# Reshaping a nanobody's interface with a Fusobacterium necrophorum protein

Target, an N-acetyltransferase domain-containing protein from Fusobacterium necrophorum (possibly a single domain of it): MRELTKREIEEKEEYIKTLRGKEEYKFYFSDESLNMPVRAWMDGGYYIDLTEYAGTFFLGAIKLQEEANSFGVVALIRQLVEEYGELCLWCYKENKQSMRFHDTFERSKKWNVKRFVDKKISLIMIERWENEKLGKFKKRI

Starting binder, a 114-residue nanobody numbered sequentially along its chain: QVQLVESGGGLVQVGGSLRLSCVVSGSSFIIASVGWYRQAPGKRREMVADIIFNGRTKYAGSVKGRFTISRDNAKKTSYLQMNNVKPEDTGVYYCRLRSFDEYWGQGTQVTVSS

Predicted starting complex, target first:
């Protein structure tokens, strides 16, 4: 995954707005009050961005090629959870591929995953474990 | 189908306190953001406070430290605690529920008098 510069994000404003108008971005971020992403990444298979709202970071991932694999997306999610301590993902419950993708983070046990669900939506917070924070803190003593 | 009912508006003296409530029915509440907006005569509707699914909040600079937004998921209710009110807080306060669709209440009048 190559991170876009702030200038590149600005230059791609109309393209990004088109992508963010797709159904998978319609959740919190469908109005003009949502700013452009604070960070974005692109390769030949995925467009990924990060939006901040109320101190929470939301990752959006759009598959650009049907044959693209998600290895780079998973690696980026791990990096961002380490950097920010937490990260939010969401999908429609009817999107079984996305649901299975979210489930892999919970099954791995590497992170503390909190799930929020209603009739249509599954939303997860991926967080570092509290014990990791305490362990690192104790080791520094 | 979705209804938002605000209450708790009225007359309040400068420096006083008021608590607004917004009760939501007919919608998914847990994952939605709940916001409070206000509109003074001749002005645009402005965001006052917002609270998202995880309980984190965002405030307009003009109310930060004086107003507190909260939510009770079991009651499908949001509260706006208004403390140390000022004349510029006068206006109609609207509750907003947002997920994929946006819903607004009818508004409740808050009038700050000296």
């Amino acid at each position: 995954m190559r991170e876009l510069t702030k200038r590149e994000i600005e230059e791609k404003e109309e393209y990004i707005k088109t992508l963010r108008g797709k159904e998978e971005y319609k959740f919190y971020f469908s109005d003009e009050s949502l700013n452009m992403p604070v960070r974005a990444w692109m390769d030949g298979g995925y467009y990924i961005d990060l939006t901040e709202y109320a101190g929470t970071f939301f990752l959006g991932a759009i598959k650009l090629q049907e044959e693209a694999n998600s290895f780079g997306v998973v690696a980026l999610i791990r990096q961002l959870v380490e950097e920010y301590g937490e990260l939010c993902l969401w999908c429609y419950k009817e999107n079984k591929q996305s649901m299975r993708f979210h489930d892999t983070f919970e099954r791995s046990k590497k992170w503390n995953v909190k799930r929020f669900v209603d009739k249509k939506i599954s939303l997860i917070m991926i967080e570092r474990w509290e014990n990791e924070k305490l362990g690192k803190f104790k080791k520094r003593i | 189908q979705v209804q938002l009912v605000e209450s708790g508006g009225g007359l309040v003296q400068v420096g006083g306190s008021l608590r607004l409530s917004c009760v939501v029915s007919g919608s998914s509440f847990i994952i939605a953001s709940v916001g409070w907006y206000r509109q003074a005569p001749g002005k645009r509707r402005e965001m006052v406070a917002d609270i998202i699914f995880n309980g984190r909040t965002k405030y307009a600079g003009s109310v930060k430290g004086r107003f507190t937004i909260s939510r009770d998921n079991a009651k499908k209710t949001s509260y706006l605690q208004m403390n140390n009110v000022k004349p510029e807080d006068t206006g109609v306060y609207y509750c907003r529920l947002r997920s994929f669709d946006e819903y607004w209440g009818q508004g409740t009048q808050v009038t700050v008098s000296s």

The site combined target strand residues, including Y53, T56, F58, E86, C88, F116, I121, L123 and M125, with loop residues such as Y28, D31, A54, G55 and D118. All three of the nanobody's CDR loops reached it. Every structure and binding effect here was computed rather than measured. Each step was built on, and compared with, the best design so far, called the incumbent.

## CDR2 and the target's Y53 to F58 stretch

Step 1 was N54->W, replacing a CDR2 asparagine that hydrogen-bonded to target T56. The modelled interface after this substitution was far less stable, and the starting design remained the incumbent. The variant had no reliable docked position. A bulky indole probably could not fit where the small amide had made its bond.

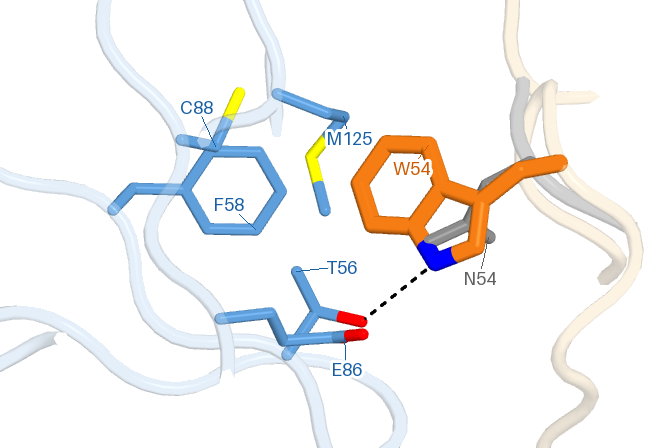
Binder N54->W near target T56, F58 and E86, with the old side chain gray, the new one orange and target residues blue. Only one of the repeated predictions is pictured each time, with dashes for its possible hydrogen bonds; the text counts only contacts that most of the models share.

Step 2 made I52->K in CDR2, where isoleucine lay against target Y53 and A54. In the presence of lysine, predicted binding appeared greatly diminished, and the substitution was dropped. No convincing complex emerged. Burying a charge is costly, and lysine's flexible chain may also have filled the space poorly.

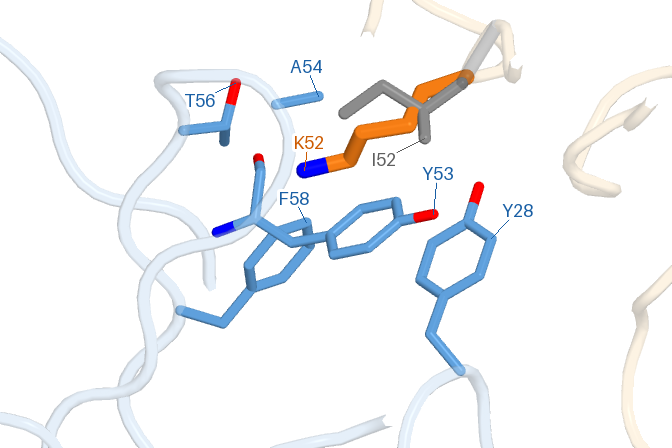
Binder I52->K, overlaid on the earlier design's pose, with target Y53, A54 and T56.

Step 3 was R56->K. This CDR2 arginine touched target A54 and G55, hydrogen-bonded to T56 and the G55 backbone, and formed a salt bridge with E86. Predicted affinity rose, and the variant became the incumbent. Lysine kept the salt bridge, the backbone bond and the A54 contact, but lost the bond to T56. The contacts did not explain the gain, though a smaller charged group may have sat more comfortably there.

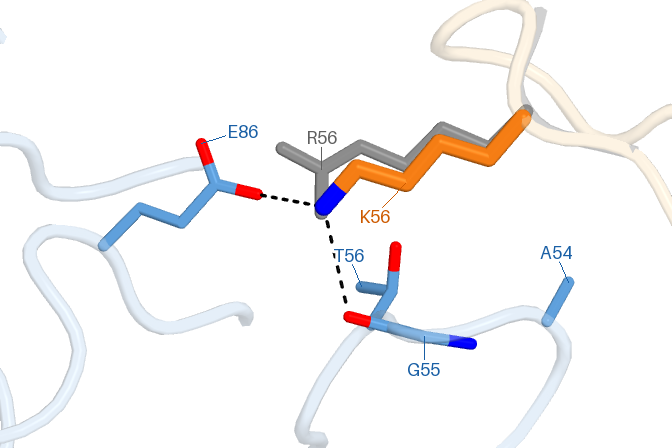
Binder R56->K with target A54, G55, T56 and E86.

Step 4 tried K58->F, at a CDR2 lysine resting on target Y53 and A54. Against the incumbent, the prediction came out weaker, so K58 stayed. Phenylalanine made no lasting contact with the target. Lysine's flexible hydrocarbon stem could apparently lie along this surface in a way the rigid ring could not.

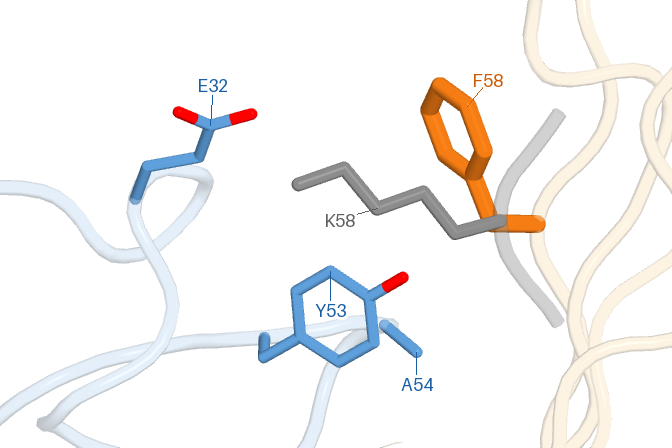
Binder K58->F with target E32, Y53 and A54.

## The nonpolar face of the site

Step 5 made I52->N, again replacing the binder isoleucine that met target Y53 and A54. With asparagine, binding was expected to be much poorer, and it was not kept. The nanobody could not be placed with confidence. Asparagine is neutral and close to isoleucine in size, which suggested that the position depended on nonpolar character or shape as well.

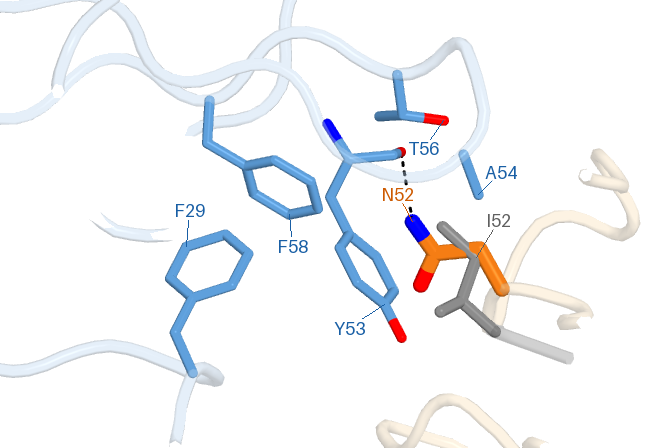
Binder I52->N with target Y53, A54, T56 and F58.

Step 6 was F53->W. This CDR2 phenylalanine nestled among target F58, C88, F116, L123 and M125. The model estimated that tryptophan sharply diminished binding, and F53 was retained. No dependable binding arrangement was found. Both side chains are aromatic, so the likeliest cause was that the larger double ring overfilled this hydrophobic pocket.

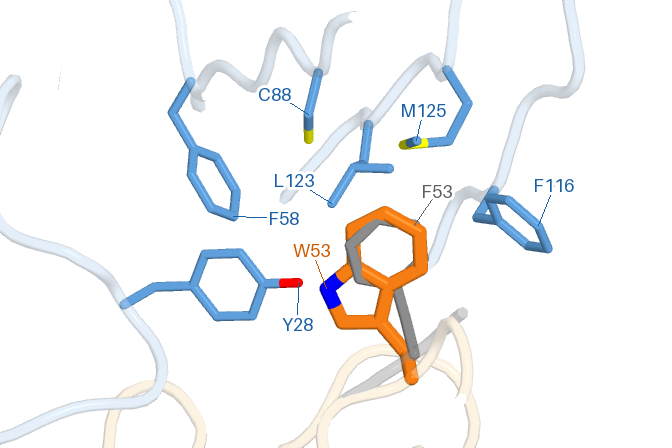
Binder F53->W with target F58, C88, F116, L123 and M125.

Step 7 introduced I52->Y at the binder's contact with target Y53 and A54. The predicted interface was far less stable, leaving the incumbent unchanged. The variant's placement was again uncertain. Tyrosine offers ample nonpolar surface, but its long, flat ring probably could not occupy the space of a compact, branched side chain.

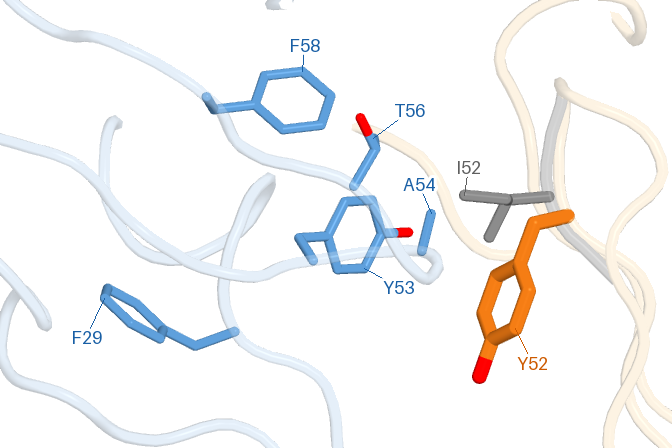
Binder I52->Y with target Y53, A54, T56 and F58.

Step 8 paired I52->H with R98->L. Binder I52 still lay on target Y53 and A54. In CDR3, R98 touched target Y28, F29 and S30, hydrogen-bonded to the backbone at Y28 and S30, and formed a salt bridge with D31. With both substitutions, computed binding appeared greatly diminished, and neither was kept. No trustworthy complex was obtained. Histidine put a polar ring at a sensitive position, while leucine could not make arginine's polar bonds, and the two effects could not be separated.

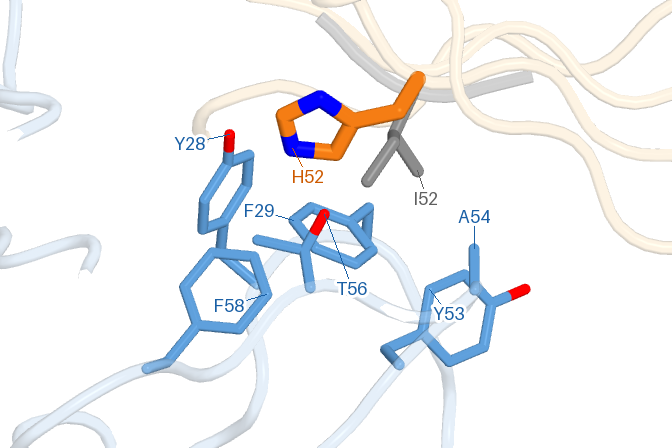
Binder I52->H, overlaid on the earlier design's pose, with target Y28, Y53, A54 and F58.

## Around the CDR2 contact patch

Step 9 was K56->Q, replacing the binder lysine that touched target A54, bonded to the G55 backbone and paired with E86. Predicted affinity fell relative to the incumbent, so lysine stayed. Glutamine kept only the A54 contact. Since arginine and lysine had both reached target E86, a positive charge seemed to be what this position needed.

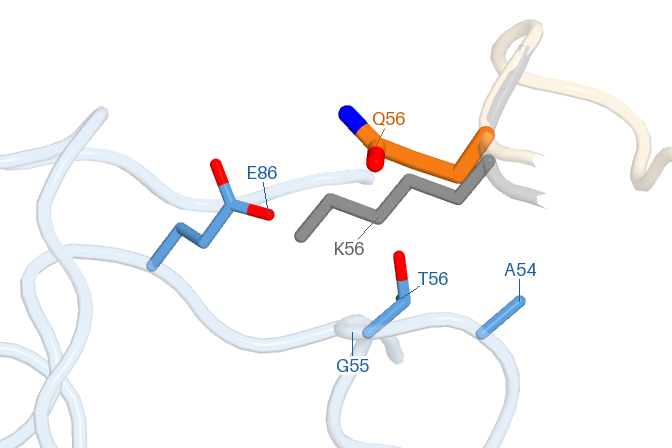
Binder K56->Q with target A54, G55, T56 and E86.

Step 10 made S33->F in CDR1, where the incumbent's serine touched target F29. The variant was computed to bind more strongly and became the incumbent. The new ring settled against target Y28, Y53 and F58. Elsewhere, binder I52 gained a contact with target T56, and binder R98 a hydrogen bond to target Y53. Phenylalanine probably filled space among the target's aromatic rings that serine had left open.

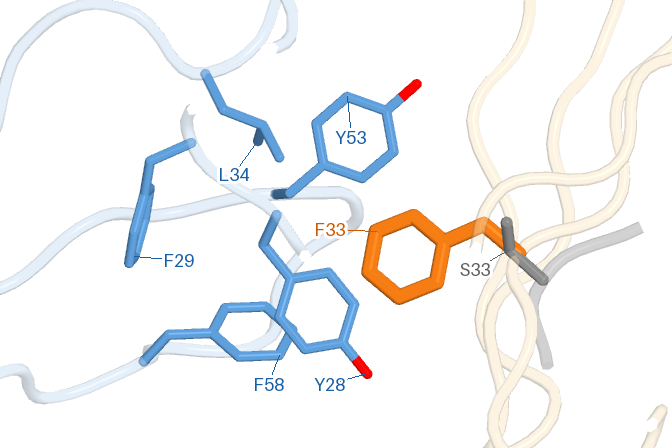
Binder S33->F with target Y28, F29, Y53 and F58.

Step 11 tried T57->A, at a CDR2 threonine that only grazed target A54. Binding was expected to be comparable, and the incumbent kept T57. Alanine brushed the same residue just as lightly, suggesting that threonine's hydroxyl and extra methyl contributed little to the interface.

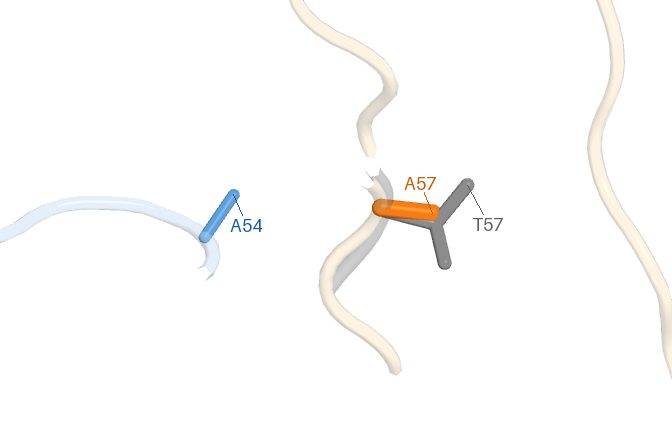
Binder T57->A beside target A54.

## CDR3 and the aromatic cluster

Step 12 was E102->D, shortening a CDR3 glutamate that had no persistent target contact. The model estimated essentially no change in binding, so E102 stayed. The aspartate lay near the like-charged target D31, but any repulsion seemed small, perhaps because water screened it at the interface's edge.

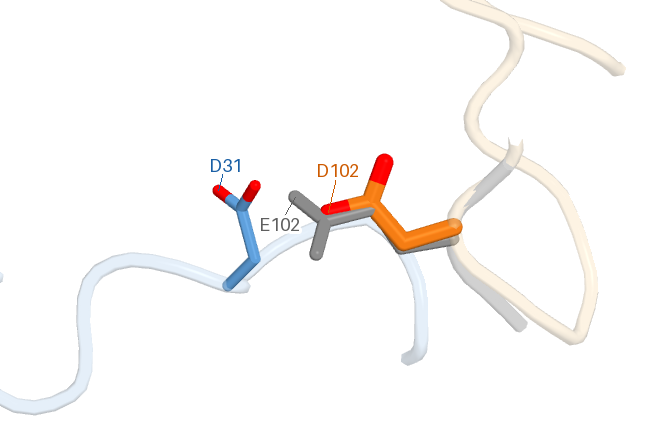
Binder E102->D near target D31.

Step 13 combined F33->S with I52->G. Binder F33 had rested on target Y28, Y53 and F58, and binder I52 on target Y53, A54 and T56. The modelled interface was far less stable, and the pair was discarded. The variant had no well-defined position on the target. The step 3 incumbent had docked with S33 and differed from this variant only at position 52, which implicated glycine. Removing that side chain presumably left a cavity and loosened the loop.

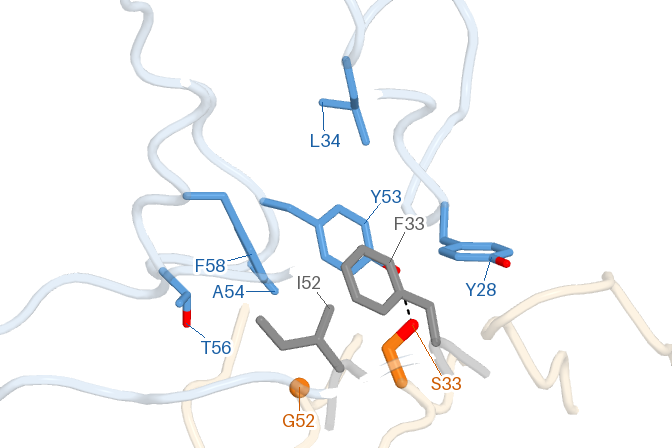
Binder F33->S and I52->G with target Y28, Y53, A54, T56 and F58.

Step 14 made F33->L and F53->L together. Binder F33 contacted target Y28, Y53 and F58, while binder F53 sat among target F58, C88, F116, L123 and M125. With the two leucines, predicted binding appeared diminished, and both phenylalanines stayed. Binder L33 still reached target Y28 and Y53, and binder L53 reached F116 and L123, but neither touched F58, C88 or M125. Binder R98 also lost its bond to target Y53. The smaller side chains probably underfilled the site, although the share of each was unknown.

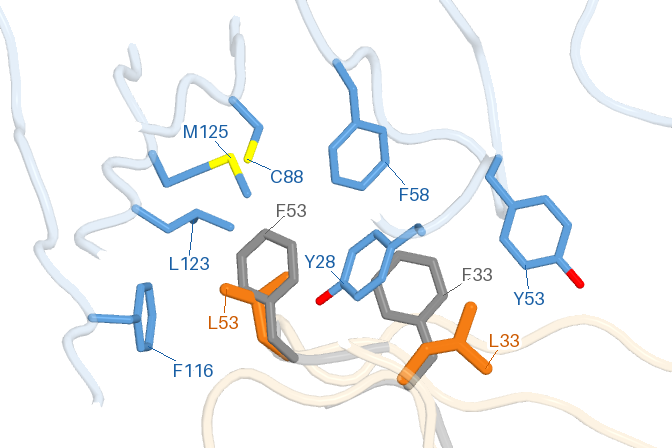
Binder F33->L and F53->L with target Y28, Y53, F58, C88, F116, L123 and M125.

Step 15 paired S99->E with F100->Y in CDR3. The serine had only skimmed target F27, and the phenylalanine had leaned on target Y92, D118, K120 and I121. Predicted affinity rose, and both substitutions entered the incumbent. Binder Y100 no longer met target Y92, but kept the other contacts and added hydrogen bonds to D118 and the K120 backbone. Binder E99 sat near target D118, a potentially repulsive pairing. In CDR1, I30 gained a contact with target V117, while S28 lost target D118 and I31 lost target F116. The new hydrogen bonds offered a plausible explanation, but neither substitution was tested alone.

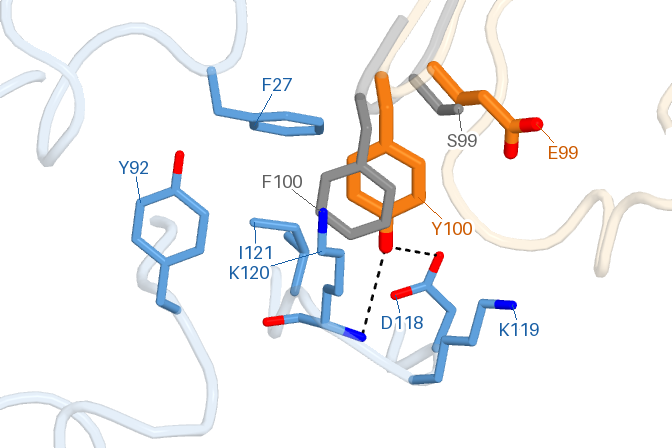
Binder S99->E and F100->Y with target F27, Y92, D118, K120 and I121.

## The whole interface

The best design carried S33->F, R56->K, S99->E and F100->Y. It had a confidently modelled interface and was predicted to bind far better than the start.

Its sequence: QVQLVESGGGLVQVGGSLRLSCVVSGSSFIIAFVGWYRQAPGKRREMVADIIFNGKTKYAGSVKGRFTISRDNAKKTSYLQMNNVKPEDTGVYYCRLREYDEYWGQGTQVTVSS

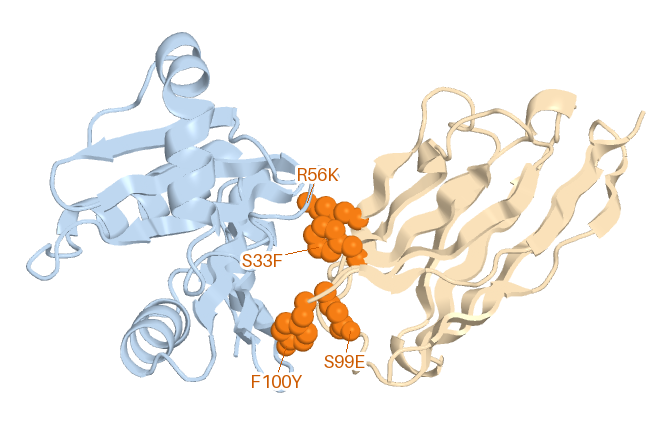
The final complex, with the target pale blue, the binder pale orange and side chains that differ from the start as orange spheres.

The predictions favored a closely fitted hydrophobic center: binder F53 in the pocket formed by target F58, C88, F116, L123 and M125, binder F33 among target Y28, Y53 and F58, and a compact, branched I52 against target Y53, A54 and T56. Binder I30 and I31 extended this packing over target F116, V117, I121 and L123, though neither was varied.

Around that center, they favored a small hydrogen-bonding side chain at binder 54 for target T56, a positive charge at binder 56 for target E86, preferably lysine, and the flexible binder K58 along target Y53 and A54. Binder D50 bonded to target Y53, and binder R98 to target D31 and S33, but their individual worth was not established. Binder Y100, bonding to target D118 and K120, was favored in combination with E99. Binder positions 57 and 102 tolerated the modest substitutions tried.

The predictions argued against charged, polar, aromatic or glycine replacements for binder I52, tryptophan at binder 53 or 54, a neutral side chain at 56, phenylalanine at 58, and shrinking both central phenylalanines to leucine.